The target is an N-acetyltransferase from Portibacter lacus.

Target sequence: MMQEGYLFFSERLGFRLWKETDLKIYTELSSDPEVMRFFPQEFWLDERSAKLSISGFQKHYREYGFTYFAVDKLDTADFIGFIGVKTISYDAFFAPAVDIGWRLHKDFWGNGYATEGAKRTLAWFFENFDLDRIVSMTPEKNIPSENVMIKIGMNKIETFNHPLLVTEDPLSKHVLYEIKK

Starting minibinder sequence: MEDLDEDLEDDLEDLDDPDAFLDVMREYAPKSSKTLFELYYFYTSFNPPYSSRVFREYKKLLLELFRRRR

This is the structural model for those sequences.
Amino acid sequence: MMQEGYLFFSERLGFRLWKETDLKIYTELSSDPEVMRFFPQEFWLDERSAKLSISGFQKHYREYGFTYFAVDKLDTADFIGFIGVKTISYDAFFAPAVDIGWRLHKDFWGNGYATEGAKRTLAWFFENFDLDRIVSMTPEKNIPSENVMIKIGMNKIETFNHPLLVTEDPLSKHVLYEIKK
Amino acid sequence: MEDLDEDLEDDLEDLDDPDAFLDVMREYAPKSSKTLFELYYFYTSFNPPYSSRVFREYKKLLLELFRRRR
Repeated sequence: MMQEGYLFFSERLGFRLWKETDLKIYTELSSDPEVMRFFPQEFWLDERSAKLSISGFQKHYREYGFTYFAVDKLDTADFIGFIGVKTISYDAFFAPAVDIGWRLHKDFWGNGYATEGAKRTLAWFFENFDLDRIVSMTPEKNIPSENVMIKIGMNKIETFNHPLLVTEDPLSKHVLYEIKK
Repeated sequence: MEDLDEDLEDDLEDLDDPDAFLDVMREYAPKSSKTLFELYYFYTSFNPPYSSRVFREYKKLLLELFRRRR
């Protein structure tokens, strides 16, 4: 077995459950202004909120069998961020739904890792769960993430104002993408 | 993040009753949208699937905070 503790693999990436030792690097990832620039600053994490987020990802996995997984590069074992699927936590016209999302450390951008990992995650999810669609969304301004949605074969449905934000927030307007089994 | 003390954070992790969380949210959230987002984010991270009642109260409080800033 190439590396223990991975639930599944893509060509270059391993997908695993979160560990207590991830807290420091995840806090650094989710407080980095370059990484978090498309999130209202109220959503940027500190160590306390990162700890609660990791606990939440673990609880989601226990409840549903899927979550936003911690992701490592297989060749170096470096943590690069998260890629995964989670249930939607708000009312919307497309809810109830599961979404696919990712957040990678800036040192790993430009290598196709989000696309590779997201494609593998879609395949893993549809292979293991009896659900027939996944959505994804991001602020209109987040062109790089929208490009990943296109590359993994999702289709643009519409734009909408994110239910967790006031409509006057400059990040309120999101694109919605969907893929069906 | 607004200063949530460590005992409150532990209580939020174990809080699975929507009515009890609504009381927490109404008490702490009116001071800032940051506090409101953090409370809602913590609750939904620990209690999937989410409660529409809690979400609707979140939206109500968010709009009230936005209105006060004007």

All structures and effects on binding described here come from computation, not measurement.

What happens when the binder takes E2→D + Y41→L + P48→D + F55→M? The modelled interface deteriorates sharply, leaving no reliable placement on the target. In the parent sequence, E2 has no steady partner, Y41 rests on the target's S53, P48 on its Y64, and F55 on its Y90, D91, P163 and L164. Losing the aromatic rings may cost packing, but no single substitution can be blamed.

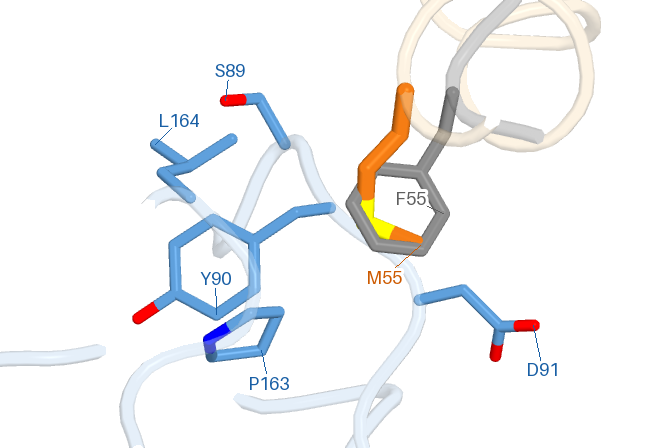
F55→M beside target residues S89, Y90, D91, P163 and L164, with the old side chain gray, the new one orange and the target blue. Each close-up shows one of several predicted models, with close polar atoms joined by dashes; some don't hold up in repeat predictions, and the text doesn't count them.

How does F37→E fare alone? It is predicted to destabilize the complex severely, and no convincing arrangement emerges. F37, in the binder's third helix, lies against the target's F43. Glutamate probably fails because it puts a charge where two nonpolar rings met.

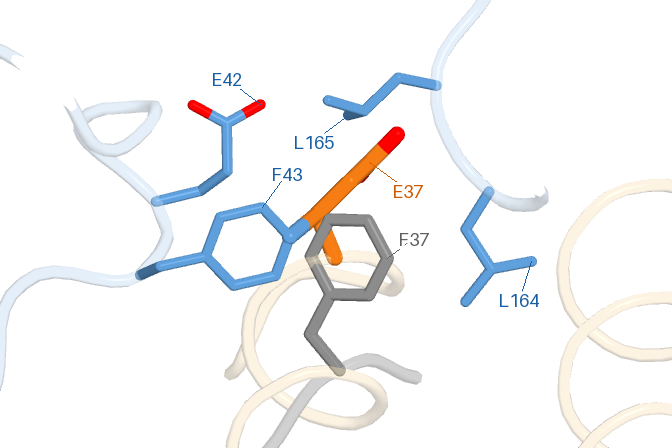
F37→E near target residues E42, F43, L164 and L165.

What about Y41→F + S52→A + F55→H + K59→Q? The modelled interface deteriorates greatly, and the binder's position becomes uncertain. Y41 had touched the target's S53, while binder K59 only grazed its P163. Alanine cannot keep S52's side-chain hydrogen bond to target D91, and histidine is smaller and more polar than F55, so either might contribute.

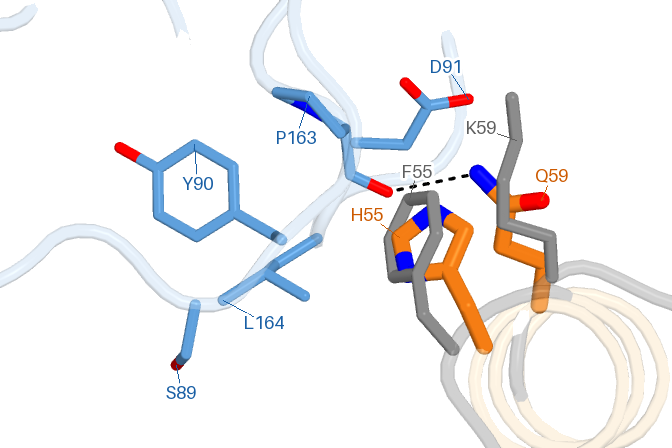
F55→H + K59→Q with target residues S89, Y90, D91, P163 and L164.

Where does D5→S + S33→R + K59→R lead? The modelled interface improves, and this becomes the parent sequence. R59, in the fourth helix, hydrogen-bonds to the backbone of the target's P163 and L165, plausibly because arginine offers more reach and more donors than lysine. R33 replaces a hydrogen bond to target E42 with packing, and position 5 still lacks a steady partner. The credit belongs to the set.

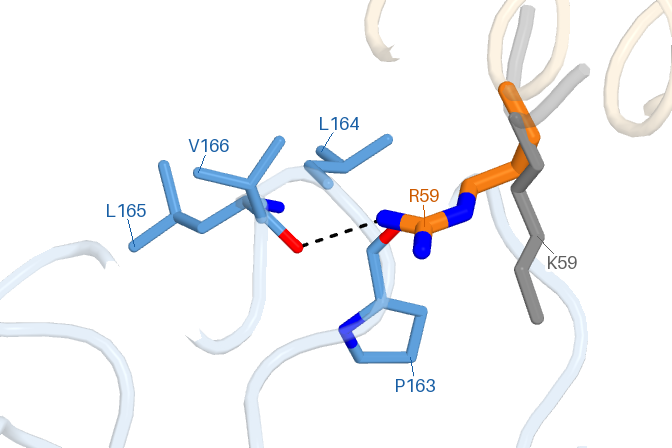
K59→R alongside target residues P163, L164, L165 and V166.

What follows from E6→M + S45→G + F46→D + L62→I? This round is predicted to destabilize the complex badly, with no dependable binding geometry. E6 only brushed the target's K51, but S45 sat against its G56, F46 against its S55 and K59, and L62 against its L165 and V166. Aspartate removes a broad packing surface and glycine can loosen a helix, both possible causes.

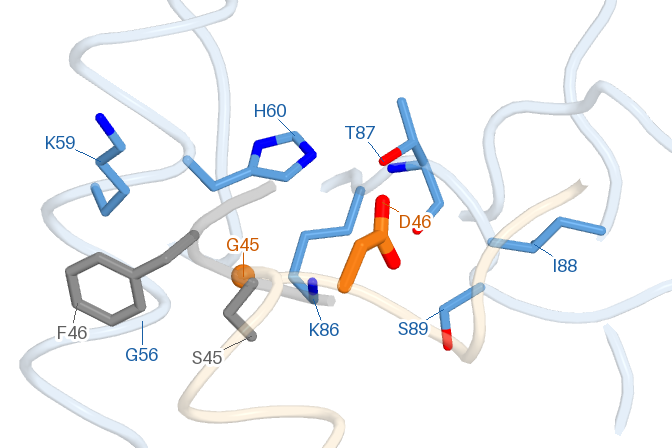
F46→D + S45→G, overlaid on the parent's pose, with target residues G56, K59, H60 and K86 through S89.

And E9→V + E13→L + K34→R + S45→M? These are predicted to stabilize the complex, and all are carried forward. In the first helix, V9 largely withdraws from the target's L52, while L13 packs there as E13 did not. M45 extends its position's contact from target G56 to F57. R34 stays against target E42 but loses lysine's hydrogen bond to the W44 backbone. Elsewhere, binder F42 gains target S49 and S53, and the backbone of binder S5 bonds to target R48. Better nonpolar coverage of this target helix is a reasonable explanation.

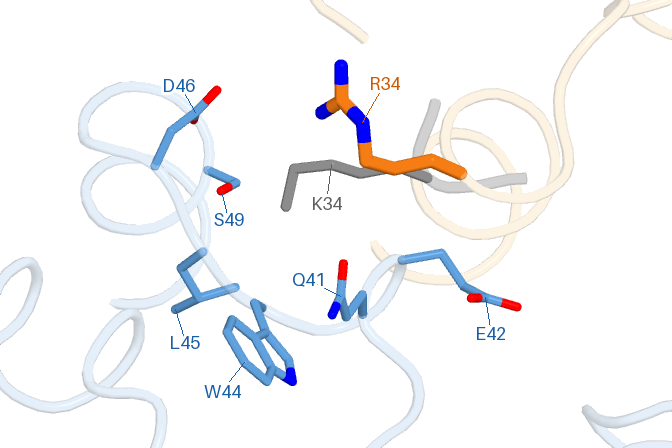
K34→R among target residues Q41, E42, W44, L45, D46 and S49.

What does F42→L + M45→Q + R67→K do? The modelled interface deteriorates. L42 keeps the target's L52 but loses its S49 and S53. Q45 gives up packing on target G56 and F57 for a hydrogen bond to K86, and position 67 has no steady contact either way. New salt bridges elsewhere apparently cannot repay the lost packing.

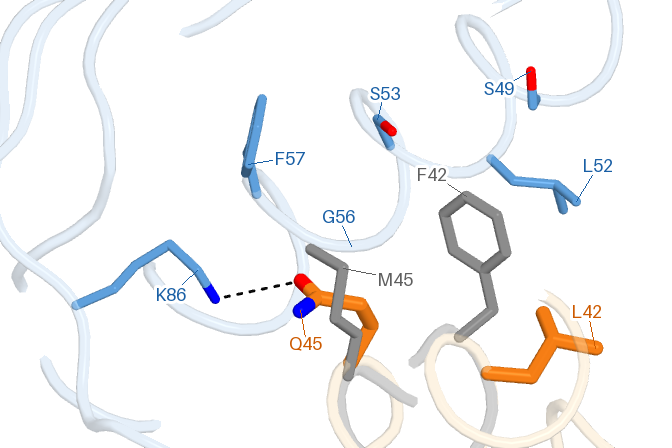
M45→Q + F42→L with target residues S49, L52, S53, G56, F57 and K86.

How does the complex respond to E38→D + R56→Q + R67→N? The prediction is that they destabilize it. Q56 gains a hydrogen bond to the target's D91, which R56 only skimmed, while D38 loses faint contacts with its E42 and S49, and N67 remains unengaged. The cost may be indirect, since binder L13 leaves target L52 and binder F42 leaves target S49.

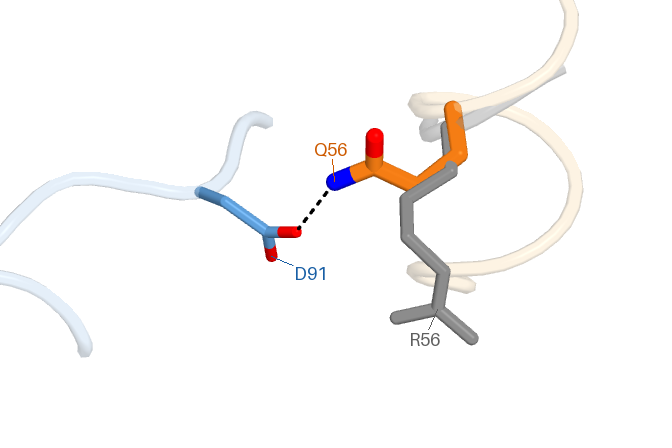
R56→Q next to target residue D91.

What comes of P48→I + F55→R + F66→Y? The modelled interface deteriorates drastically, and the binder finds no trustworthy pose. All sit in the fourth helix, where P48 met the target's E63 and Y64, and F66 its V166 and E168. Arginine seems ill suited to F55's place against target Y90, P163 and L164, although its effect is not isolated.

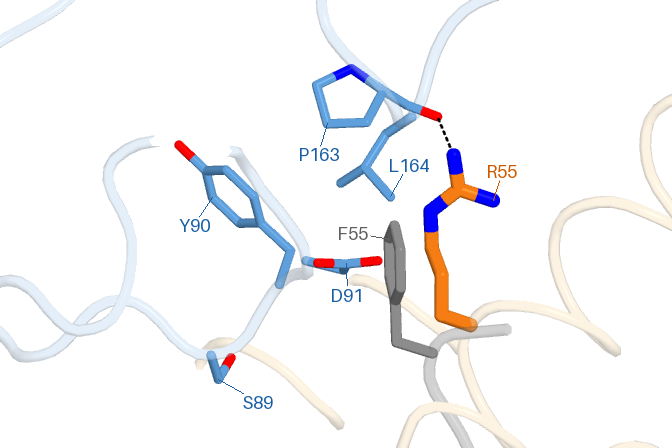
F55→R facing target residues S89, Y90, D91, P163 and L164.

What is the effect of R34→G by itself? It is predicted to destabilize the complex. Arginine lies along the target's E42, which glycine hardly reaches. The missing side chain and a more flexible third helix could both matter.

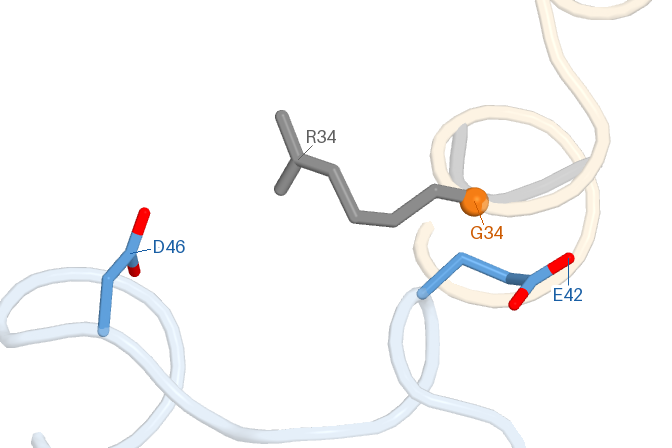
R34→G near target residues E42 and D46.

How about F37→V? Here the modelled interface deteriorates, though the binder keeps a defined position. Valine still contacts the target's F43 and adds its E42, but binder M1 and S5 lose backbone bonds to target R48. Taken with the glutamate result, this suggests that position 37 needs nonpolar character and benefits from a large ring.

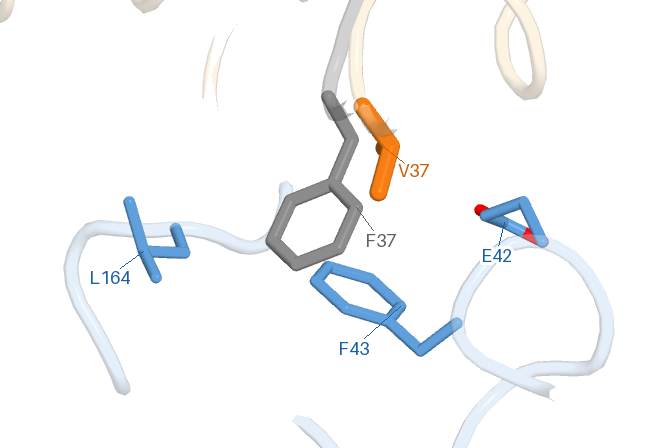
F37→V with target residues E42, F43 and L164.

What does L13→M + R34→Y + Y50→R bring? A large predicted destabilization results, with no credible docking arrangement. L13 had covered the target's L52, and R34 its E42. Y50 both packed on target S89, Y90 and D91 and hydrogen-bonded to the latter two. Arginine may be unable to reproduce that fit, but the other substitutions are suspects too.

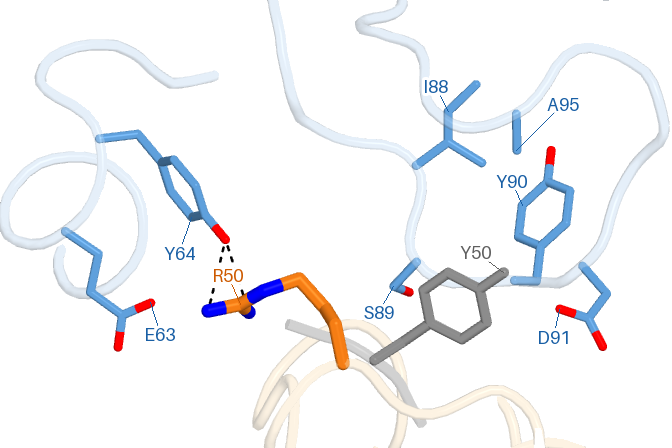
Y50→R amid target residues E63, Y64, I88 through D91, and A95.

Where does E6→S + Y40→R + F66→M leave things? The modelled interface is essentially unchanged, so the parent sequence stays. R40 preserves tyrosine's packing on the target's L164 and its bond to the S89 backbone, adding another to the S89 side chain. M66 keeps target V166 but loses E168, and position 6 still just grazes target R48. Gains and losses may cancel.

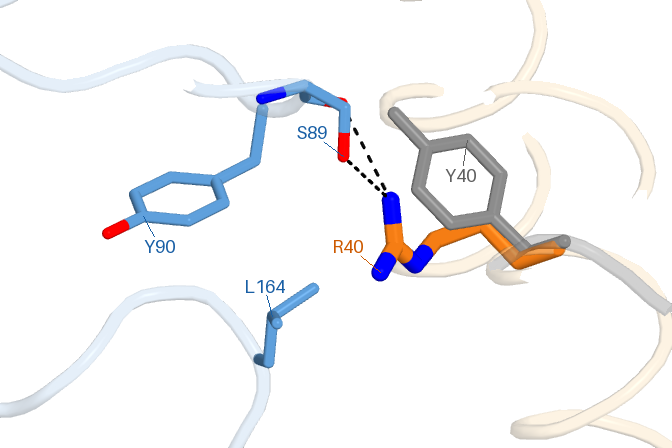
Y40→R beside target residues S89, Y90 and L164.

What does F66→H do on its own? The modelled interface improves, and the substitution is kept. Like phenylalanine, histidine packs on the target's V166 and E168, and its polar ring may better suit the acidic neighbor. Binder R56 also gains a salt bridge to target D91, while binder P48 leaves target E63 and Y64. Those shifts appeared in the previous round without benefit, so the contacts do not fully explain the gain.

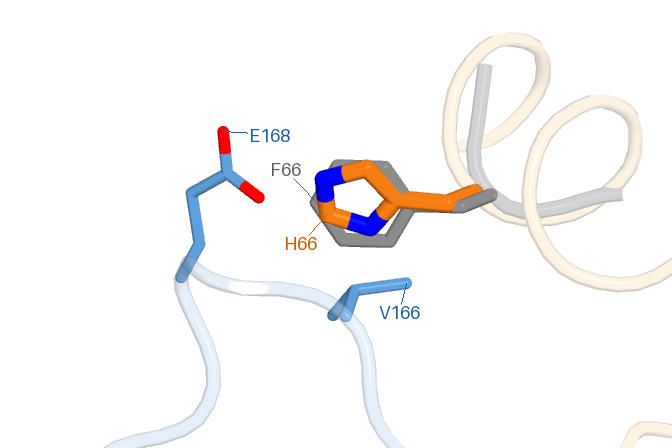
F66→H against target residues V166 and E168.

What happens with E6→K + Y41→L + F42→M? The combination is predicted to destabilize the complex. K6 loses glutamate's contact with the target's R48, perhaps through charge repulsion. Position 41 touches the target only lightly before and after. M42, like leucine earlier, holds target L52 but not S49 or S53, which hints that phenylalanine's breadth matters.

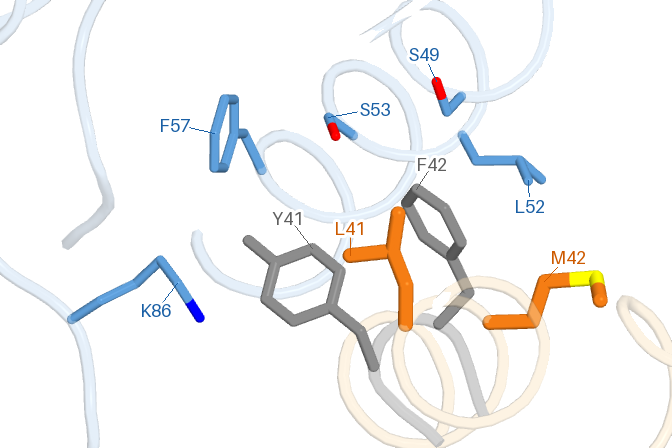
F42→M + Y41→L with target residues S49, L52, S53, F57 and K86.

The best design carries D5→S + E9→V + E13→L + S33→R + K34→R + S45→M + K59→R + F66→H, and its modelled interface is confident and greatly improved over the start.

Final sequence: MEDLSEDLVDDLLDLDDPDAFLDVMREYAPKSRRTLFELYYFYTMFNPPYSSRVFREYRKLLLELHRRRR

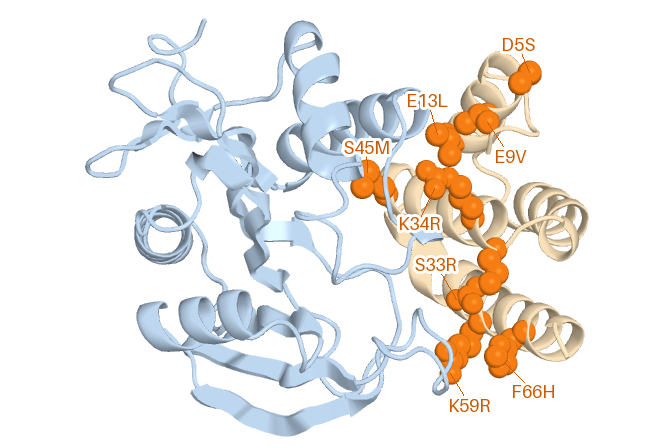
The whole final complex, with the target pale blue, the binder pale orange and side chains that differ from the start as orange spheres.

What, then, does this target want? The predictions favor aromatic rings at binder position 37, against target F43, and at 42, against target S49, L52 and S53. Nonpolar L13, M45 and F46 cover the target helix from L52 to K59. Binder F55 spans target Y90 and P163, and L62 meets target L165 and V166. Around this packing, the predictions favor a long side chain at 34 along target E42, arginine at 59 bonding to the target's backbone, histidine at 66 beside target E168, and polar partners for target S89 and D91, such as binder Y40, S52 and R56.

The clearest things to avoid are an acidic or smaller side chain at 37 and glycine at 34. Replacing F42, F46, Y50 or F55 also accompanies weaker predicted binding, though always alongside other substitutions.